Scientist: The target is an alpha/beta fold hydrolase from Bacillales, with this sequence: MMSNNRALCYDEVGQGEEIVFVHGYISDRRIWSQVREHWYDSGHLFFPTLEGFWEDSLEFRESNFSVDNHIEDIVDFLEKVCTPPVHLVGWSYGASLVLLVAARRPDLVKSVFAYEPGISSFVLDKKILQQIQRDRVEMAGPAIGAVKAGNTKEAVKYIVNGACNREGVFEDFDEELKQRFFDNASTVPLMFTERSAPNLPASSEDLKRILCPVTISYGEYARPAYRLVAKEAAKIIPNSIIQIIPGAMHVVPVTSPEIFLQKIIEHLSGVDRRAVSNGK

The starting design is a minibinder of 94 residues: DIIEELAKKYGLDLEDPEAKKAIEEFKKAYKEFLEDKSPWNLYSETFKKGDTKLIMGFSDEDLTIIYTRKDGDKKTDYIAIQKDGEISFEKEEN

Co-folded model of the target and the binder:
């Protein structure tokens, strides 16, 4: 039976408070496999795959691959599959999305853990924006070159190593993990050519609408752009803290899953205490 | 021309034929972007030779030019950014 709205493909496990995990670019719900496998707390975990990413999409159109459509799909998922308000955990692109969902629909979101979000449209300081954009151009250049040459697998490698700010990270993955990234190689051009909603940036006023407890996280080895975005967002989001993860790089769910999930659980355990100033 | 302004401001050398080619390709892509004929939301061209690197990029938010020059162990970045019609220049030494 077909639904009146699109439904995301997802996995779910456990019982308790509902927690929705939102993956980043060049990935899908499988990026969470280590976090899921090592999870040691209570919780009802949901792992959706965003439209346009690996396999569980029935039919894809390039016009649906956009920030706004992904936000609307998450909102629909929370309303129809979950019992809101729920906790959101986002990684990379997914970190940006969960912040935007919390800004747009604060009624649906109990807390946010956002690891290395990339959105910078809210940043007011022009010098900081210059540093962020410089870092983005330096990171993306090799991948854009590979896309222009039609080599999307090479672009995947450049993005992983570039985002981690370290050569050889992708090359050190086992073949199964490499293949999971390659399963999303066709989405790489869309990252650089998506234009369906180019003029709906998050503003500083949007971030001020986030009322729930937020933890904005980045790794010890984070690129400058991710560190600067996190610091600037924490100045604006009313109930936010920064969590630096020792030893972590950008692709933390697979390179440092145990400390990553530990910091997520620490965030969740503190939510009720932190929410007293906002929710009551 | 923001690239030429940056070079003039800091006395930067753009005469290498491959640098000129990269600049020409970038300007062509940027013109298409301004005319709303570009598919790109983020684009760059890079030139690197010897002690010189030139990175030129645009996005929906801004235009960024980075010229890097090495002098022995010292590295200097010369940056031009255009956002909302305003241009800024910066020099950074390491």
């Amino acid at each position: 039976m077909m639904s009146n709205n699109r439904a995301l493909c997802y996995d779910e496990v456990g019982q308790g408070e509902e927690i929705v995990f939102v993956h980043g670019y060049i990935s899908d719900r499988r990026i969470w496999s280590q976090v899921r496998e090592h999870w040691y707390d209570s919780g009802h975990l949901f792992f959706p795959t965003l439209e346009g990413f690996w396999e569980d999409s029935l039919e894809f159109r390039e016009s649906n691959f956009s920030v706004d459509n992904h936000i609307e799909d998450i909102v629909d998922f929370l309303e129809k599959v979950c019992t809101p308000p729920v906790h959101l955990v986002g990684w990379s692109y997914g970190a940006s999305l969960v912040l935007l969902v919390a800004a747009r629909r604060p009624d649906l979101v109990k807390s946010v853990f956002a690891y290395e979000p990339g959105i910078s449209s809210f940043v007011l300081d022009k010098k900081i924006l210059q540093q962020i954009q410089r870092d983005r151009v330096e990171m993306a250049g090799p991948a854009i070159g590979a896309v222009k040459a039609g080599n999307t697998k090479e672009a995947v490698k450049y993005i992983v190593n570039g985002a981690c700010n370290r050569e050889g990270v992708f090359e050190d993955f086992d073949e199964e993990l490499k293949q999971r990234f390659f399963d999303n190689a066709s989405t790489v051009p869309l990252m650089f050519t998506e234009r369906s909603a180019p003029n709906l940036p998050a503003s500083s006023e949007d971030l001020k609408r986030i009322l729930c407890p937020v933890t904005i996280s980045y790794g010890e080895y984070a690129r400058p752009a991710y560190r600067l975005v996190a610091k600037e967002a924490a100045k604006i989001i009313p109930n936010s803290i920064i969590q630096i993860i020792p030893g972590a790089m950008h692709v933390v769910p697979v390179t440092s899953p145990e400390i990553f999930l530990q910091k997520i659980i620490e965030h969740l355990s503190g939510v009720d205490r932190r929410a007293v100033s906002n929710g009551k | 021309d923001i690239i030429e302004e940056l070079a003039k401001k800091y006395g930067l050398d753009l005469e290498d034929p491959e640098a000129k080619k990269a600049i020409e390709e970038f300007k062509k892509a940027y013109k298409e972007f301004l005319e709303d004929k570009s598919p790109w939301n983020l684009y760059s061209e890079t030139f690197k030779k010897g002690d010189t690197k030139l990175i030129m990029g645009f996005s929906d938010e801004d235009l960024t030019i980075i010229y890097t020059r090495k002098d022995g162990d010292k590295k200097t970045d010369y940056i031009a950014i255009q956002k909302d019609g305003e241009i800024s220049f910066e020099k950074e030494e390491n």

Where do the two meet?

Colleague: The binder lays its strands and loops against a helical stretch of the target from Lys126 to Lys148, and against a neighbouring patch around Phe192. The site mixes charged side chains with nonpolar ones. Every residue we discuss with a number above 100 is the target's, and the others are the binder's. All structures and outcomes here are predictions, and none comes from a measurement.

Scientist: What does E92Y do to the starting design?

Colleague: It ranks lower. Glu92, on the binder's fifth strand, forms a salt bridge with the target's Arg134, whereas tyrosine only grazes that residue. A neutral ring is probably a poor substitute for a negative charge beside this arginine, so Glu92 stays.

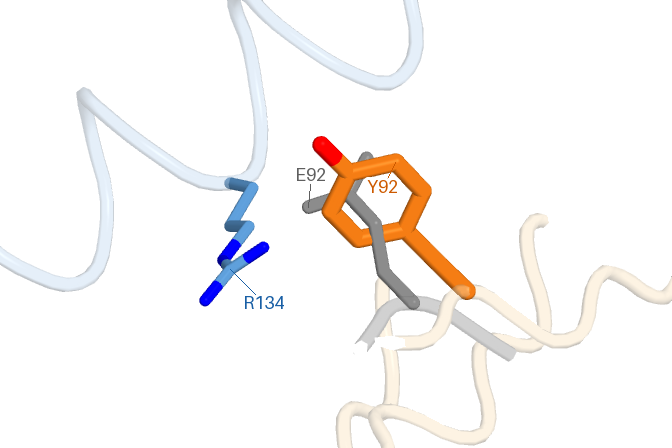
E92Y beside the target's Arg134, with the old side chain in gray, the new one in orange and the target in blue. Dashes in these pictures mark polar contacts in a single prediction; the description keeps to bonds found in a majority of the models.

Scientist: What about D36N together with E61L?

Colleague: The ranking is about the same, and neither edit is kept. Both sit in binder loops. Position 36 has no lasting contact with the target as aspartate or asparagine, and position 61 trades a faint touch on Ser121 for one on Gln133. Removing these charges seems to cost little because neither is much engaged in this design.

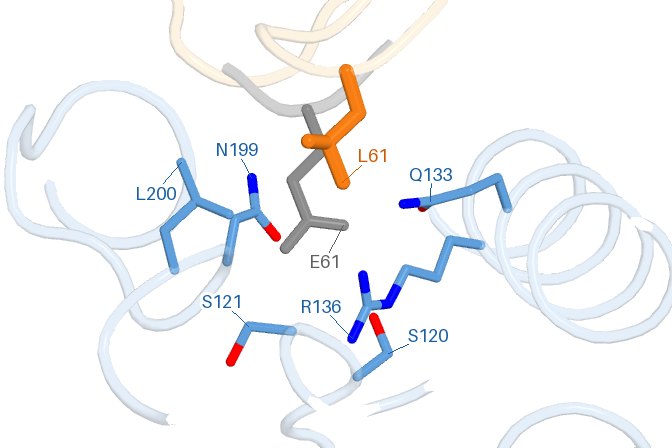
E61L, with target residues including Ser120, Ser121, Gln133 and Arg136.

Scientist: How does I55W fare?

Colleague: It is far less likely to bind, by the model. Ile55, on the second strand, lightly brushes the target's Val137 and Glu138. With tryptophan, the binder cannot be placed reliably, so there are no new contacts to interpret. The large ring may simply not fit between strand and helix. Ile55 stays.

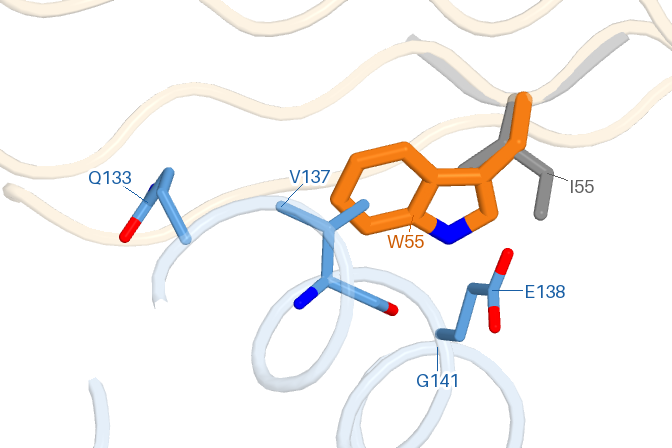
I55W laid onto the earlier design's pose, near the target's Gln133, Val137, Glu138 and Gly141.

Scientist: And the pair E61D and D77E?

Colleague: The modelled interface is about as good as before, so the start remains the best design so far. Asp61 loses the faint contact with Ser121. On the fourth strand, the longer Glu77 makes a salt bridge with Arg134, which Asp77 hardly reaches, but it also lies near the negative Glu138. The binder's Asn41 meanwhile loses its hydrogen bond to the Met191 backbone and its packing against Phe192. Gains and losses may cancel.

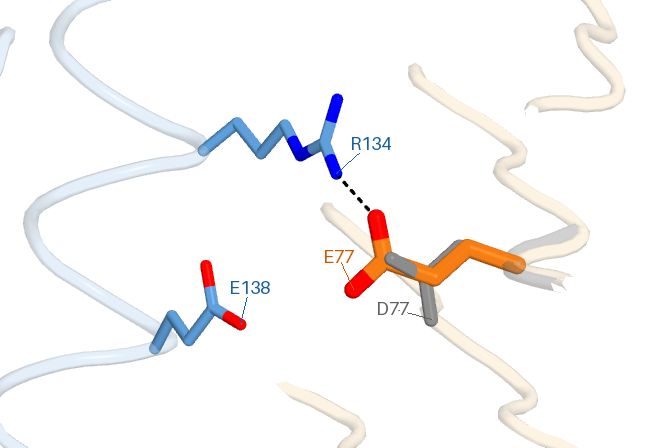
D77E near the target's Arg134 and Glu138, with the old binder laid onto the new pose.

Scientist: What happens with Y43M and E61R?

Colleague: The pair is predicted to destabilize the complex and is dropped. Tyr43, on the first strand, lies against Lys148 and hydrogen bonds to it; methionine keeps only the packing. Arg61 finds no steady partner. Nearby, Trp40 comes away from Ile144 and Lys148, and Asn41 gains contact with Glu194 but loses its bond to Met191. The missing hydroxyl is a plausible cause, though this step cannot separate the edits.

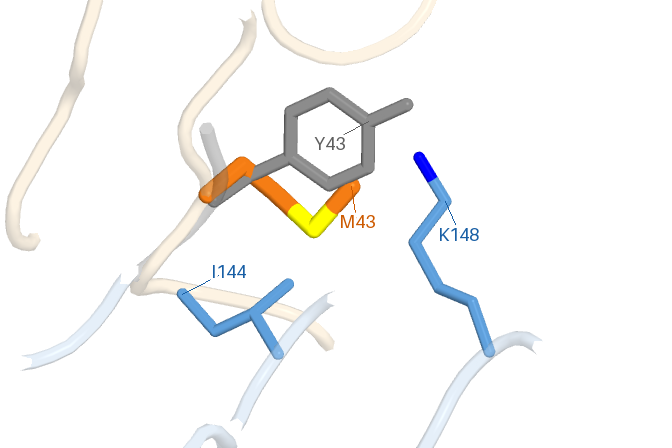
Y43M beside the target's Ile144 and Lys148.

Scientist: What does I81F do?

Colleague: The modelled interface improves greatly, making this the best design so far. Ile81, on the fourth strand, rests against Gln130 alone, while phenylalanine spans Leu129, Gln130 and Gln133. The broad ring probably covers this face of the helix more fully. Elsewhere, Tyr43 gains contact with Ile144 and Glu90 hydrogen bonds to Gln130, although Asn41 loses its Met191 bond and its packing against Phe192. Phe81 is carried forward.

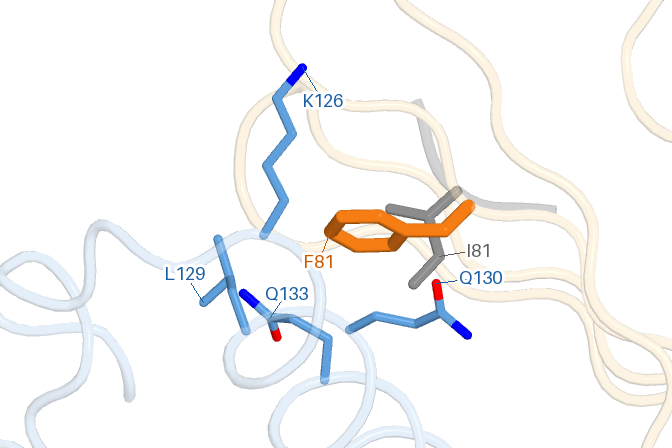
I81F with the target's Lys126, Leu129, Gln130 and Gln133.

Scientist: On that background, how does Y43T compare?

Colleague: It ranks lower. Threonine still hydrogen bonds to Lys148, but lacks tyrosine's contact with Ile144. Together with the methionine variant, this suggests that the position benefits from both a bulky body and a polar tip. Tyr43 stays.

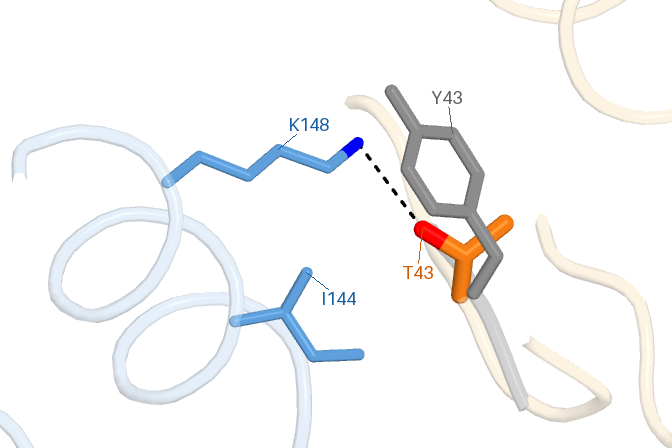
Y43T beside the target's Ile144 and Lys148.

Scientist: What about L42P, next door?

Colleague: The ranking hardly moves, and leucine is retained. In its loop, Leu42 contacts Ala140, Phe192 and Pro198 and shares a backbone hydrogen bond with Phe192. Proline, which has no backbone amide hydrogen, keeps only the packing against Phe192, while the binder's Thr64 gains contact with Val137. The contacts do not readily explain why the losses cost so little.

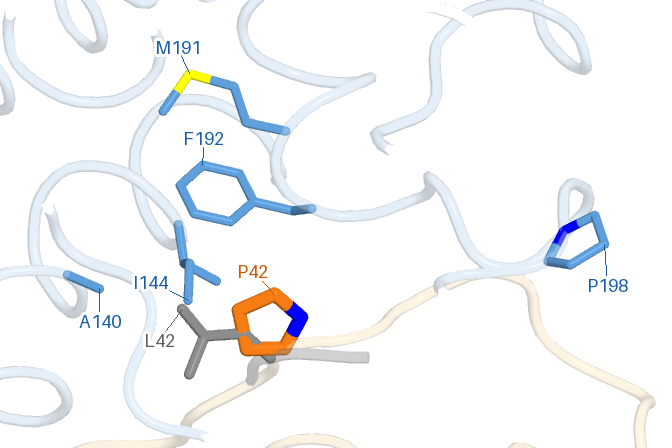
L42P among the target's Ala140, Ile144, Met191, Phe192 and Pro198.

Scientist: And S38F with W40F?

Colleague: By the model, binding is about as likely as before, and neither edit is kept. Loop position 38 stays unengaged with either side chain. Trp40 lies against Ile144, Lys148 and Phe192, while Phe40 meets Val147, Phe192 and Thr193, so a smaller aromatic ring appears able to serve on this patch. Farther away, Phe81 loses Leu129 and Glu90 loses its links to Lys127 and Gln130, without an evident net penalty.

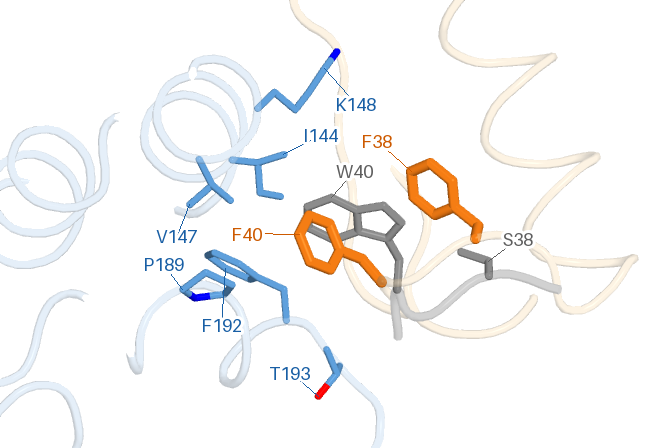
W40F and S38F, with target residues including Ile144, Val147, Lys148, Phe192 and Thr193.

Scientist: How does S44K turn out?

Colleague: The modelled interface deteriorates sharply, and the edit is dropped. Ser44, on the first strand, sits just within reach of Val137, Ala140, Gly141 and Ile144, a nonpolar patch. Lysine presses against Val137 and Gly141. Asp62 gains a hydrogen bond to Gln133, but Leu42 loses its backbone bond to Phe192, Tyr43 leaves Ile144, and the Glu90 salt bridge with Lys127 breaks. A long, charged side chain probably fits this patch badly and disturbs its neighbours.

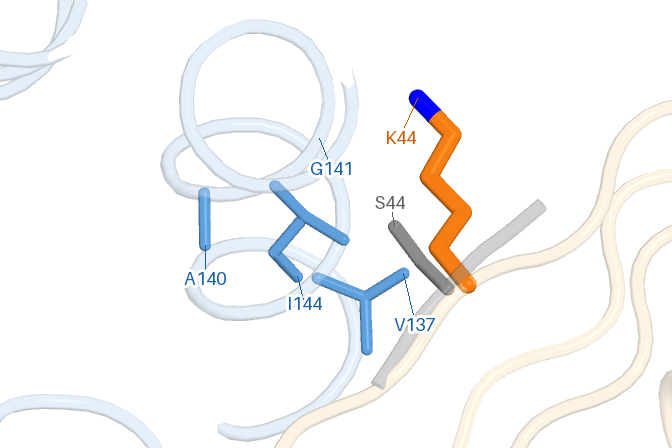
S44K facing the target's Val137, Ala140, Gly141 and Ile144.

Scientist: And S44V, at the same position?

Colleague: It is predicted to stabilize the complex. Valine settles against Val137, Gly141 and Ile144, which serine only skims. Small, nonpolar and well suited to a strand, it plausibly fills the space over the glycine without burying a charge. Leu42 gains contact with Arg136 and Thr64 with Val137, though Tyr43 leaves Ile144 and Glu90 loses its bridge to Lys127. Val44 joins Phe81 in the best design so far.

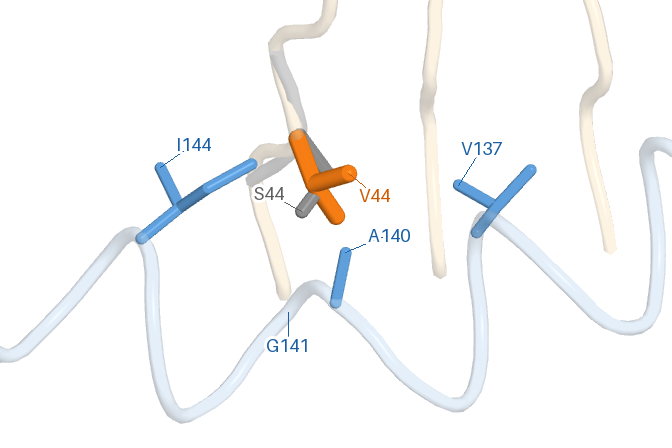
S44V facing the target's Val137, Ala140, Gly141 and Ile144.

Scientist: What does M56L do?

Colleague: The ranking is essentially unchanged. Neither methionine nor leucine at this second-strand position makes sustained contact with the target, which fits an uneventful exchange of nonpolar side chains. Met56 stays.

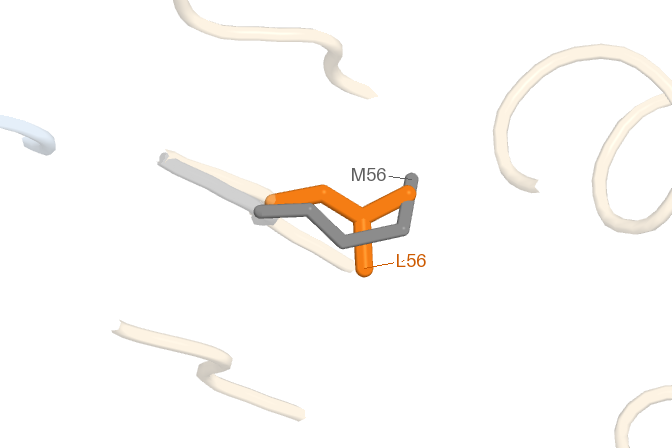
M56L, with no target residue close enough to be drawn.

Scientist: How about I79H?

Colleague: The predicted stability of the complex is much the same, so the edit is not kept. Ile79, on the fourth strand, lies against Arg134. Histidine preserves that contact and adds a hydrogen bond, but Asp77 loses both its packing and its salt bridge with the same arginine. One polar partner may just be replacing another.

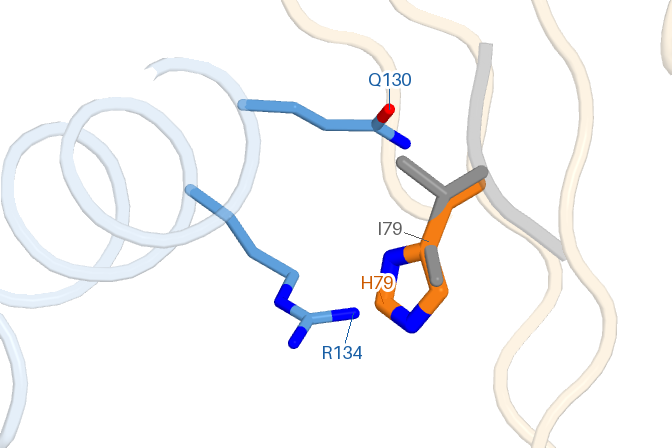
I79H beside the target's Gln130 and Arg134.

Scientist: And I79T?

Colleague: It also ranks about level. Threonine exchanges the packing against Arg134 for a hydrogen bond, while Ile55 and Thr64 lose contact with Val137, and Lys83 with Lys126. Arginine offers both a carbon chain and a polar end, which may explain why different chemistries are tolerated here. Ile79 stays.

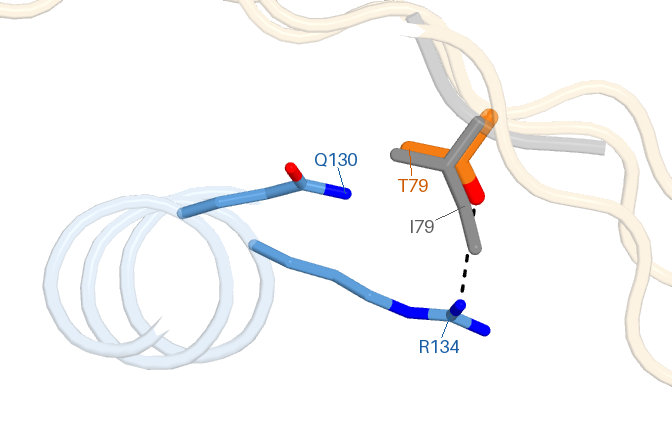
I79T beside the target's Gln130 and Arg134.

Scientist: What comes of D62G with T64I?

Colleague: This design is more likely to bind, by the model, and becomes the best design so far. Both edits lie on the third strand. Asp62 only grazes Leu129 and Gln133, whereas Gly62 hydrogen bonds to Gln133 through its backbone. Ile64 keeps threonine's contacts with Arg134 and Val137 and adds Gln133. Ser59 also bonds to Gln133, the Val44 backbone bonds to Lys148, and Glu61 meets Leu129, while Asn41 loses contact with Thr193. Removing one side chain and enlarging a nearby one may seat the strand more snugly, but neither edit can take the credit alone.

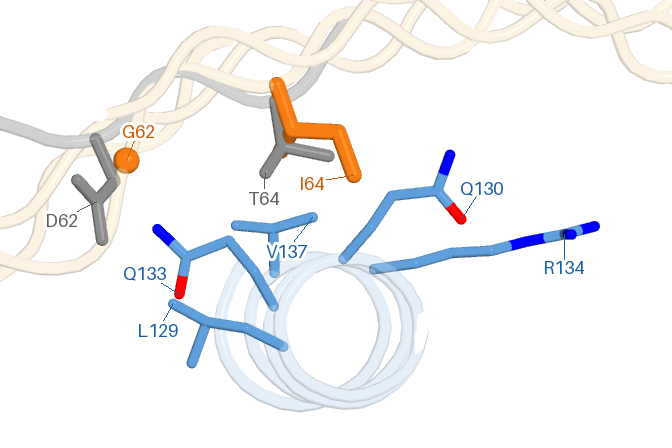
T64I and D62G with the target's Leu129, Gln130, Gln133, Arg134 and Val137.

Scientist: What about W40Y with L42V?

Colleague: The modelled interface deteriorates, and both are dropped. Trp40 covers Ile144, Lys148, Phe192 and Thr193, but tyrosine retains only Thr193. Leu42 reaches Arg136, Ile144 and Phe192, but the shorter valine retains only Phe192. Thinner nonpolar packing by this loop is the likely cause, although the share of each edit is unknown.

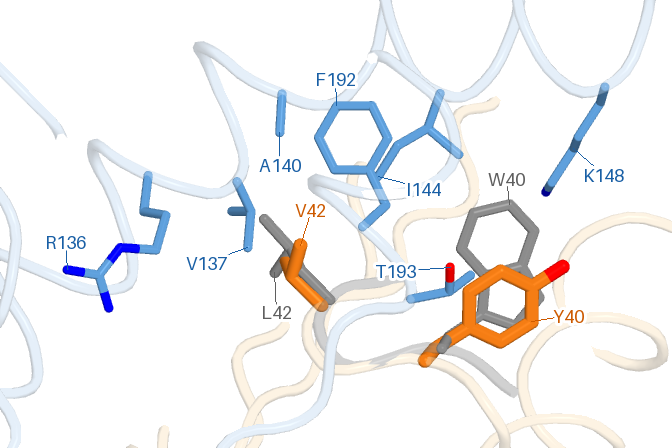
W40Y and L42V, with target residues including Arg136, Ile144, Lys148, Phe192 and Thr193.

Scientist: How does N41T compare?

Colleague: It ranks about the same and is not kept. Asn41 hydrogen bonds to the backbones of Met191 and Glu194 and lies against Phe192. Threonine instead bonds to the Phe192 backbone and lies against Thr193 and Glu194. Both share a backbone-to-backbone bond with Phe192, so either small polar residue seems to suit this loop. Elsewhere, Glu90 regains its bridge to Lys127, while Glu61 and Lys83 lose contact with Leu129.

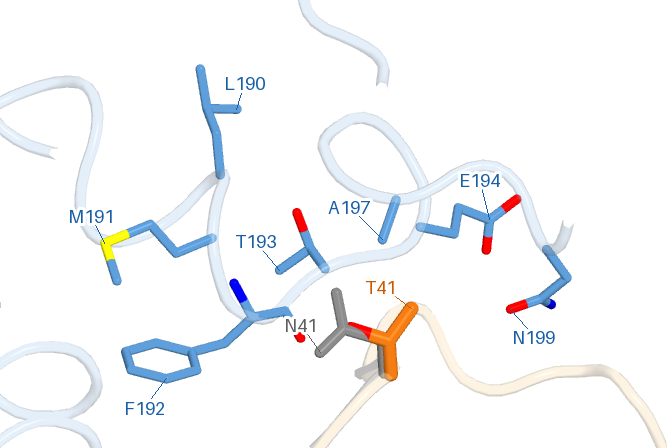
N41T, with target residues including Met191, Phe192, Thr193 and Glu194.

Scientist: Which design is best overall?

Colleague: The one carrying S44V, D62G, T64I and I81F. It ranks far higher than the start, and its interface is predicted with confidence. Its sequence is: DIIEELAKKYGLDLEDPEAKKAIEEFKKAYKEFLEDKSPWNLYVETFKKGDTKLIMGFSDEGLIIIYTRKDGDKKTDYIAFQKDGEISFEKEEN

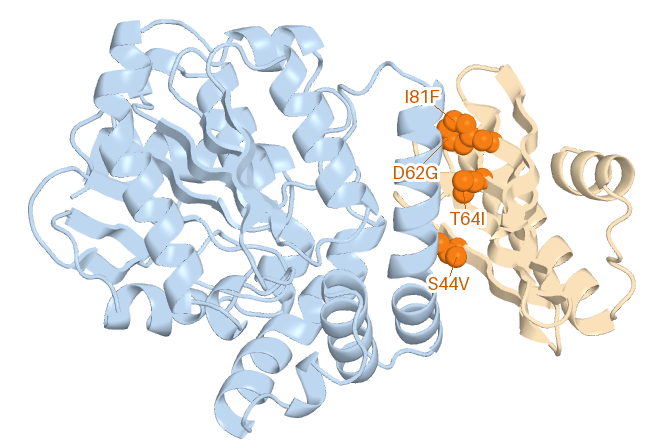
The whole final complex, with the target in pale blue, the binder in pale orange and the side chains that differ from the start as orange spheres.

Scientist: So what does this target want from a binder?

Colleague: The predictions favor well-fitted nonpolar side chains along the target's helix: an aromatic ring at binder position 81 over Leu129, Gln130 and Gln133, a compact valine at 44 over Val137, Gly141 and Ile144, and isoleucine at 64 paired with glycine at 62. Around Phe192, they favor keeping an aromatic residue at 40, a small polar one at 41 and a nonpolar one at 42. They also favor tyrosine at 43 beside Lys148, and glutamate at 92 opposite Arg134.

Positions 56 and 79 tolerate the substitutions tried, and an added hydrogen bond or salt bridge does not necessarily raise the ranking. The predictions argue most strongly against tryptophan at 55 and lysine at 44, where bulk or charge would face the region around Val137. They also argue against trading Glu92 for tyrosine, shortening Tyr43 to threonine, or combining tyrosine at 40 with valine at 42.